# Mutations in a minibinder designed against the ribosomal processing cysteine protease Prp

Target, Prp from Eubacteriales: MTKVVFRRDAEGMVSSVDILGHAGYADEGEDIVCAAITSAVQLAHIMLNDMMGLVFDTVVEQEGAHIAMDFSDDVREAAQNVLEALQMHYREMQENYPEFIQVTEV

Starting binder: HPLSPEERRRLIRFFRRLFRLLFRFLRAYNPDGDEDDLRALFRAFAKSPAGREFMEAFGMDDEEFERLFLEDA

The site on Prp was mostly helical. Its nonpolar residues included I32, L43, I46, M47, M51 and V82, and its polar residues included S39, Q42, D50, E92, N96 and Y97. The binder met this surface with its first three helices. All structures and effects on binding were computed, not measured. Each trial mutated the parent, meaning the best design up to that point.

## Trial 1: A44K and E56K

Binder A44, in helix 2, rested against target I46, while E56, in helix 3, had no stable contact. With both mutated to lysine, binding was expected to increase relative to the parent, and both mutations were carried forward. K44 kept target I46 and also reached D50 and M51, whereas K56 remained unengaged. A longer side chain bringing positive charge near target D50 plausibly helped, although neither mutation was tested alone.

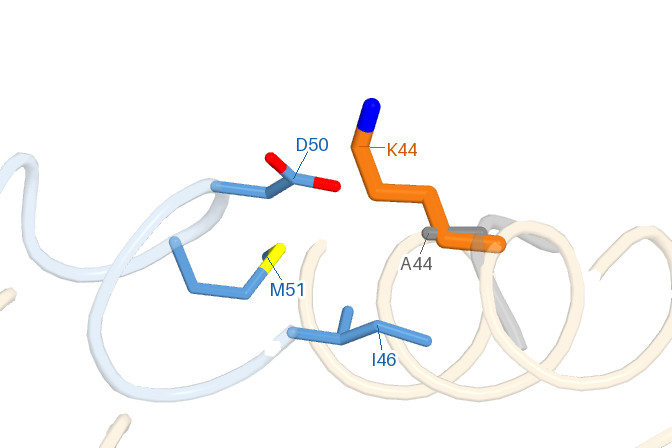
A44K with target I46, D50 and M51; close-ups show the old side chain in gray, the new one in orange and target residues in blue. Only one of the repeated predictions is pictured each time, with dashes for its possible hydrogen bonds; some don't hold up in repeat predictions, and the text doesn't count them.

## Trial 2: R17D and F25K

In binder helix 1, R17 formed a salt bridge with target E92, and F25 lay against target N81 and V82. In the double variant, predicted recognition of the target was far poorer, and the parent was retained. D17 lost the salt bridge, K25 moved to target A85 and M88, and the pose shifted. Reversing the charge near E92, removing the aromatic ring from V82, or both could have been responsible.

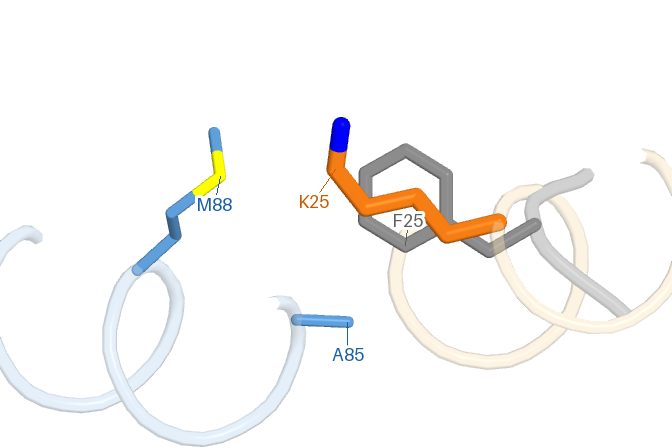
F25K with target A85 and M88, the old binder superimposed on the new pose.

## Trial 3: L11V

Binder L11, in helix 1, contacted target V33 and Y97. Adding L11V was predicted to make binding much weaker, and it was discarded. Valine reached only Y97; further along the helix, binder L18 lost target L43 and binder L22 lost target M47. The shorter, β-branched side chain probably filled this space poorly and altered how the helix sat.

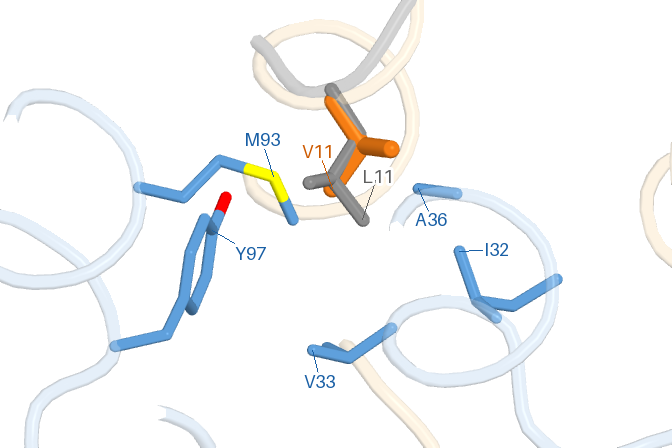
L11V with target I32, V33, A36, M93 and Y97.

## Trial 4: R10Y and L41W

Binder R10, in helix 1, hydrogen-bonded to target N96 and lay along N96 and Y97. L41, in helix 2, contacted target L43 and M47. With both mutations, binding was expected to decrease sharply, so the parent stood. The variant could not be placed reliably on the target, leaving no contacts to interpret. Loss of the arginine hydrogen bond and crowding by tryptophan were both possible causes.

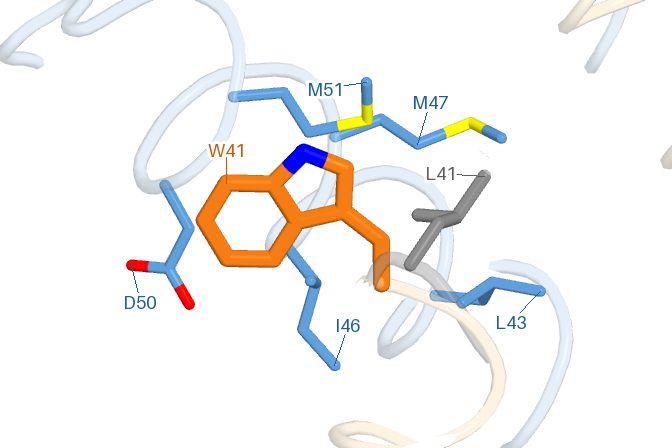
L41W with target L43, I46, M47, D50 and M51.

## Trial 5: P2K

Binder P2, in the N-terminal loop, made no lasting contact with Prp. In the P2K variant, predicted recognition was essentially unchanged, and the mutation was not kept. K2 formed a salt bridge with target E28, and binder L3 gained target F100. An ion pair on a flexible, probably solvent-exposed terminus may have been worth little.

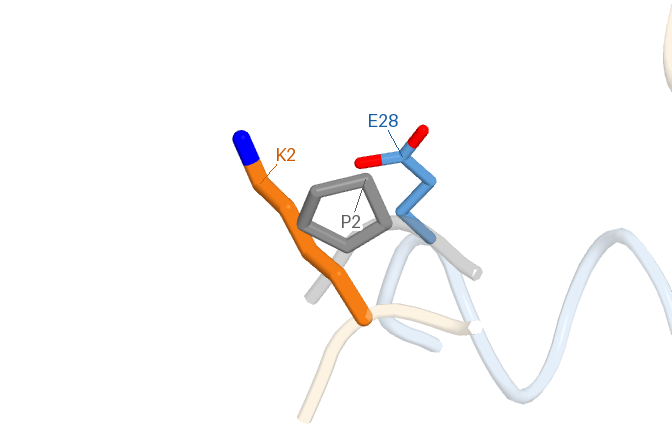
P2K with target E28.

## Trial 6: E7L, L11F and L22I

All three positions lay in binder helix 1. E7 made a backbone hydrogen bond with target Y97, L11 touched target V33 and Y97, and L22 sat against target L43, M47 and V82. Adding these mutations was predicted to make binding much weaker, and they were rejected. No dependable pose emerged. Extra bulk at position 11 or β-branching at 22 might have spoiled the fit, but their effects could not be separated from each other or from E7L.

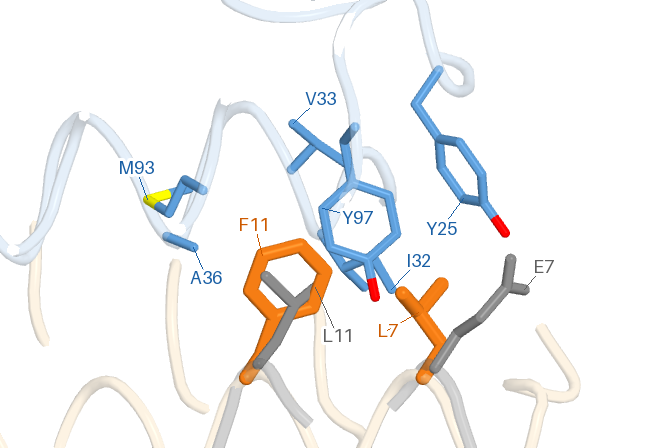
L11F and E7L with target Y25, I32, V33, A36, M93 and Y97.

## Trial 7: F25Y and K44W

Binder F25 contacted target N81 and V82, while K44 spanned target I46, D50 and M51. Once both were mutated, binding was expected to fall far below that of the parent, which was retained. The new tyrosine lost V82 and the tryptophan lost M51. Binder A40 also left target M51, although binder L41 gained it. A hydroxyl may have been unwelcome near V82, or the rigid indole may have fitted less well than lysine.

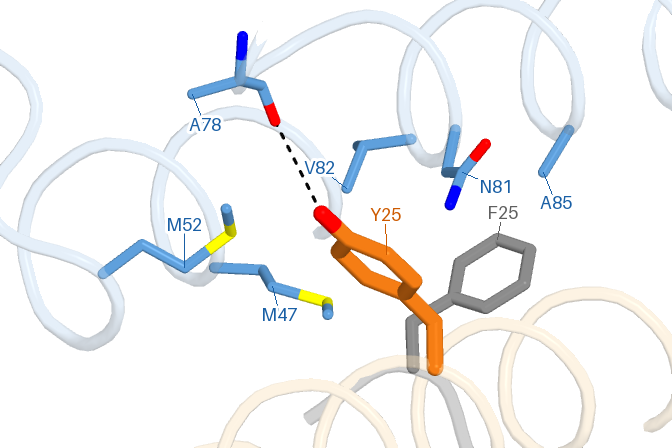
F25Y with target M47, M52, A78, N81, V82 and A85.

## Trial 8: H1S

H1, at the binder's N terminus, only grazed target G29. In the H1S variant, modelled recognition was about the same, and the parent was kept. Serine made no persistent contact, suggesting that the histidine's marginal contact had contributed little.

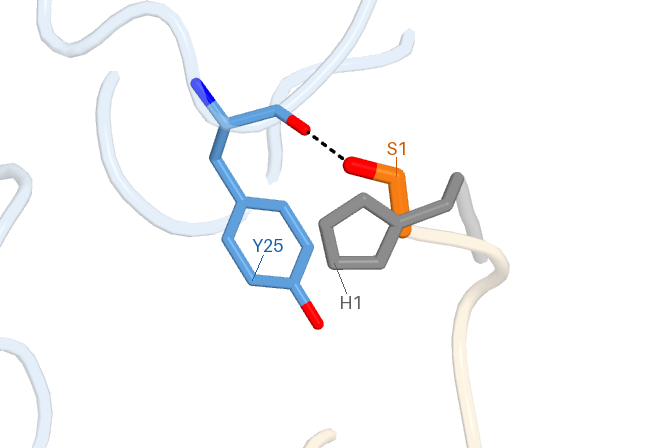
H1S with target Y25.

## Trial 9: F14L

Binder F14, in helix 1, lay against target E92 and N96. Adding F14L was predicted to make little difference to binding, and it was not adopted. Leucine kept E92 and exchanged N96 for M93. Among other changes, binder L11 gained a backbone hydrogen bond with target Y97, while binder L22 lost target M47. An aliphatic side chain apparently served about as well as the ring.

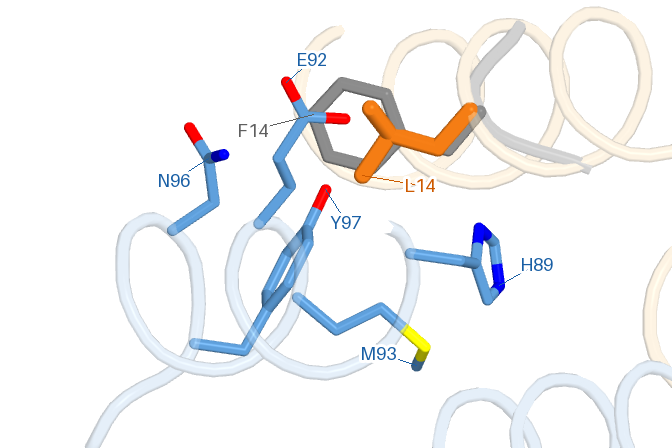
F14L with target H89, E92, M93, N96 and Y97.

## Trial 10: R8Q, F15Q and L41F

In binder helix 1, R8 had no stable contact and F15 covered target S39, A40 and L43. In helix 2, L41 touched target L43 and M47. With the three mutations, binding was expected to increase, and this variant became the parent.

Q8 reached target I32, and Q15 hydrogen-bonded to the backbone of target A36. F41 spread across target L43, I46, M47 and M51. A polar group may have suited the surface opposite position 15, and a phenyl ring the hydrophobic patch opposite 41, but the gain could not be assigned to any one mutation.

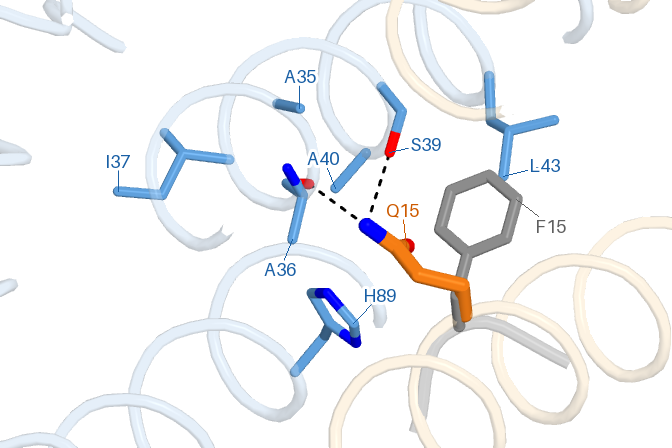
F15Q with target A36, S39, A40, L43 and neighbouring residues.

## Trial 11: R10K, L22M and F41G

Binder R10 engaged target N96 and Y97, L22 contacted target L43, M47 and V82, and F41 covered the patch from target L43 to M51. In the triple variant, predicted recognition was far poorer, and it was discarded. K10 kept the hydrogen bond to N96 but lost Y97, M22 lost L43, and G41 scarcely reached the target. Binder K44 also lost target I46 and M51. Glycine probably left a gap and loosened helix 2, though the other mutations may have contributed.

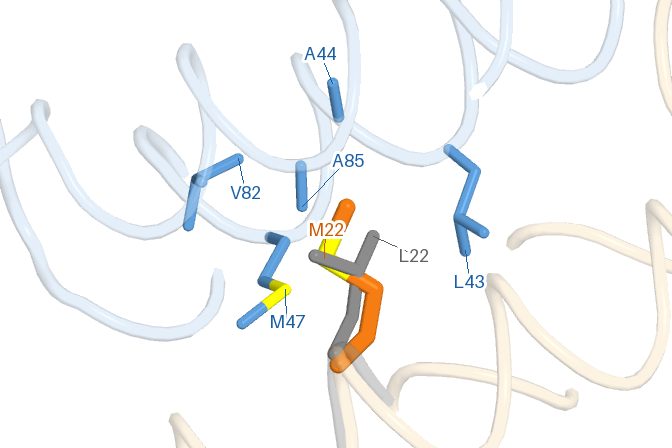
L22M with target L43, A44, M47, V82 and A85.

## Trial 12: R10F, L26Y and A40M

Binder R10 hydrogen-bonded to target N96. L26, in helix 1, contacted target M47 and M51, and A40, in helix 2, brushed target M51. Adding these mutations was predicted to leave binding about the same, and none was kept. F10 lay against N96 and Y97 without the hydrogen bond, and Y26 kept the leucine's partners. M40 settled on M51 as binder K44 lost it, so gains and losses may have cancelled.

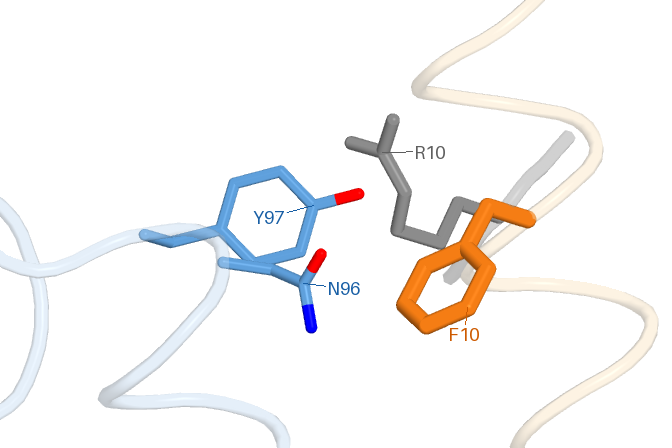
R10F with target N96 and Y97.

## Trial 13: Q15D

Binder Q15 contacted target A36 and hydrogen-bonded to its backbone. With Q15D, binding was expected to increase relative to the parent, and the mutation was carried forward. D15 hydrogen-bonded to target S39 instead, with no contacts changing elsewhere. A carboxylate is a good acceptor for a serine hydroxyl, and the shorter side chain has less flexibility to lose on binding; either could explain the gain.

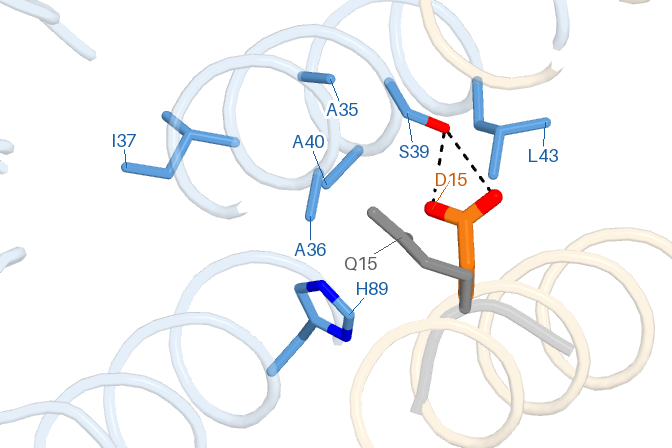
Q15D with target A36, S39, A40, L43 and neighbouring residues.

## Trial 14: F19V and P49W

Binder F19, in helix 1, rested on target L43, and P49, in helix 3, made glancing contact with target Q42. In the double variant, predicted recognition was poorer, and the parent stood. V19 still touched L43, and W49 reached target T38. However, binder L18 lost target L43 and binder R10 lost a hydrogen bond to target Y97. Valine may have covered L43 less fully, although this trial did not separate the mutations.

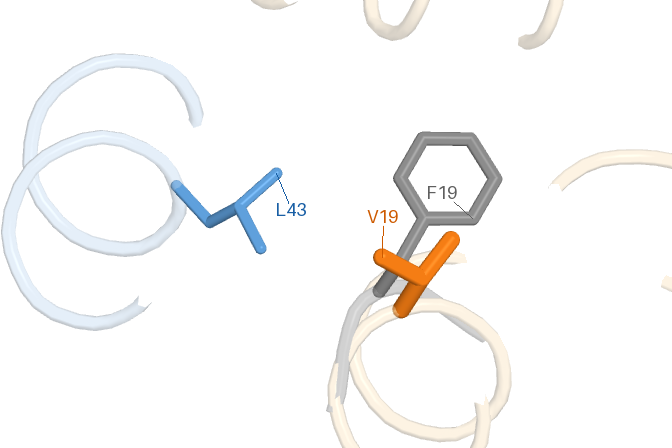
F19V with target L43.

## Trial 15: H1Q, S48N and P49E

Binder H1 had no stable contact in this parent. S48, in the loop between helices 2 and 3, sat against target Q42, which P49 only grazed. Adding the three mutations was predicted to make binding much weaker, and they were rejected. Q1 skimmed target F100, N48 barely reached target Q42, and E49 was unengaged. Binder R10 lost its hydrogen bond to target Y97. The loop may have needed a small residue, but these modest changes did not fully explain so large a drop.

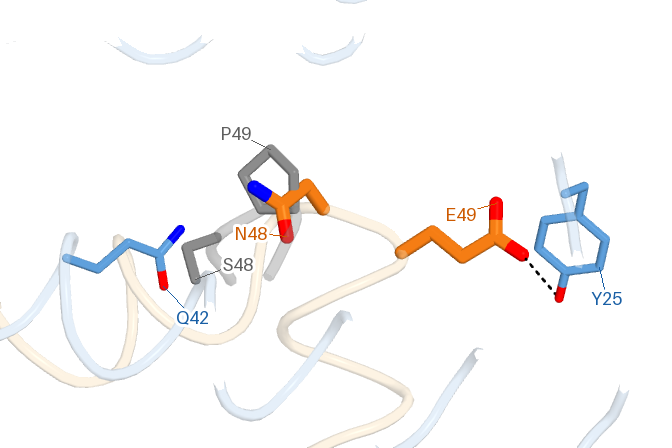
S48N and P49E with target Y25 and Q42, the old binder superimposed on the new pose.

## Trial 16: H1S

H1S recurred, now in a parent whose H1 made no lasting target contact. Binding was expected to stay level with the parent, which was retained. Serine was likewise unengaged, again suggesting that this terminal side chain mattered little.

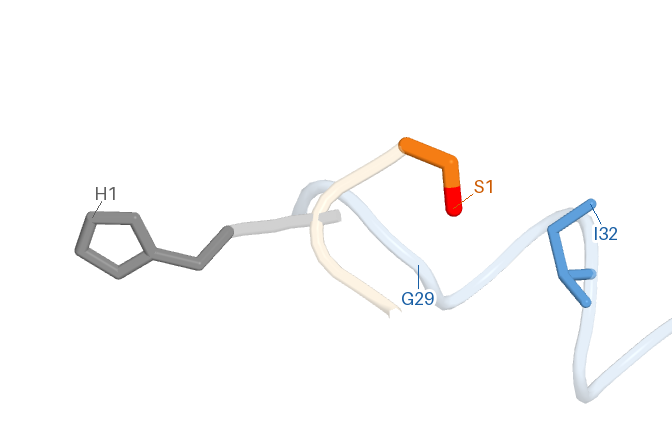
H1S with target G29 and I32, the old binder superimposed on the new pose.

## Trial 17: P49W, E53D and R67E

In binder helix 3, P49 and E53 lightly touched target Q42 and A35, respectively; R67, in helix 4, had no stable contact. In the triple variant, predicted recognition was intact but no better, and it was not adopted. W49 again reached target T38, while D53 remained marginal and E67 unengaged. Binder L18 again lost target L43. Tolerance of P49W here pointed to F19V as the likelier cause of the decline in trial 14, without proving it.

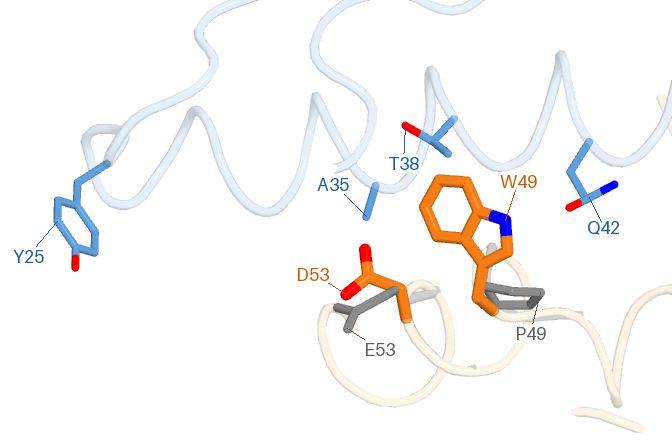
P49W and E53D with target Y25, A35, T38 and Q42.

## The resulting design

The best design overall came from trial 13: HPLSPEEQRRLIRFDRRLFRLLFRFLRAYNPDGDEDDLRAFFRKFAKSPAGREFMKAFGMDDEEFERLFLEDA

It carried R8Q, F15D, L41F, A44K and E56K. Its predicted binding was far better than that of the starting binder, and its interface was modelled with confidence.

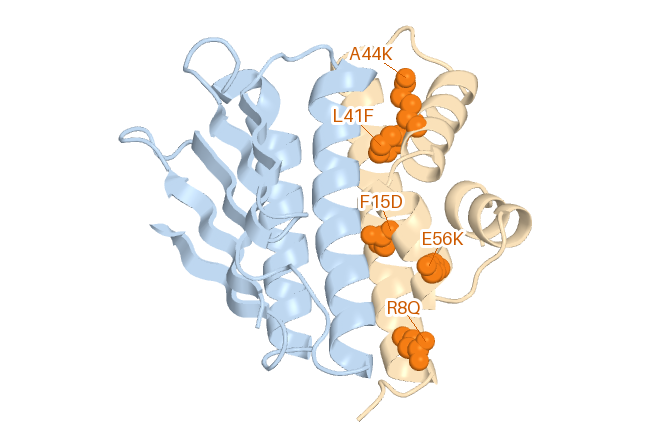
The whole final complex, with the target in pale blue, the binder in pale orange and side chains that differ from the start as orange spheres.

## What the predictions favored against Prp

The predictions favored a hydrophobic face on binder helix 1, including L11, L18, F19, L22 and F25, interrupted by a short hydrogen-bond acceptor. Single mutations gave the clearest evidence: leucine was strongly preferred to valine at position 11, against target V33 and Y97, and aspartate was preferred to glutamine at position 15, opposite target S39.

On helix 2, the favored design placed phenylalanine at 41 over target L43, I46, M47 and M51, and lysine at 44 beside target D50. It also kept binder R17 paired with target E92, and binder S48 against target Q42. Support for these choices came only from combined mutations.

Besides L11V, the predictions argued against combinations that put glycine or tryptophan at binder position 41, reversed the charge at 17, made 25 more polar, enlarged 11, shrank 19 or altered 48 and 49 together. Position 14 accepted leucine, and position 10 accepted phenylalanine in one combination. Extra peripheral contacts with target E28 or T38 brought no predicted benefit.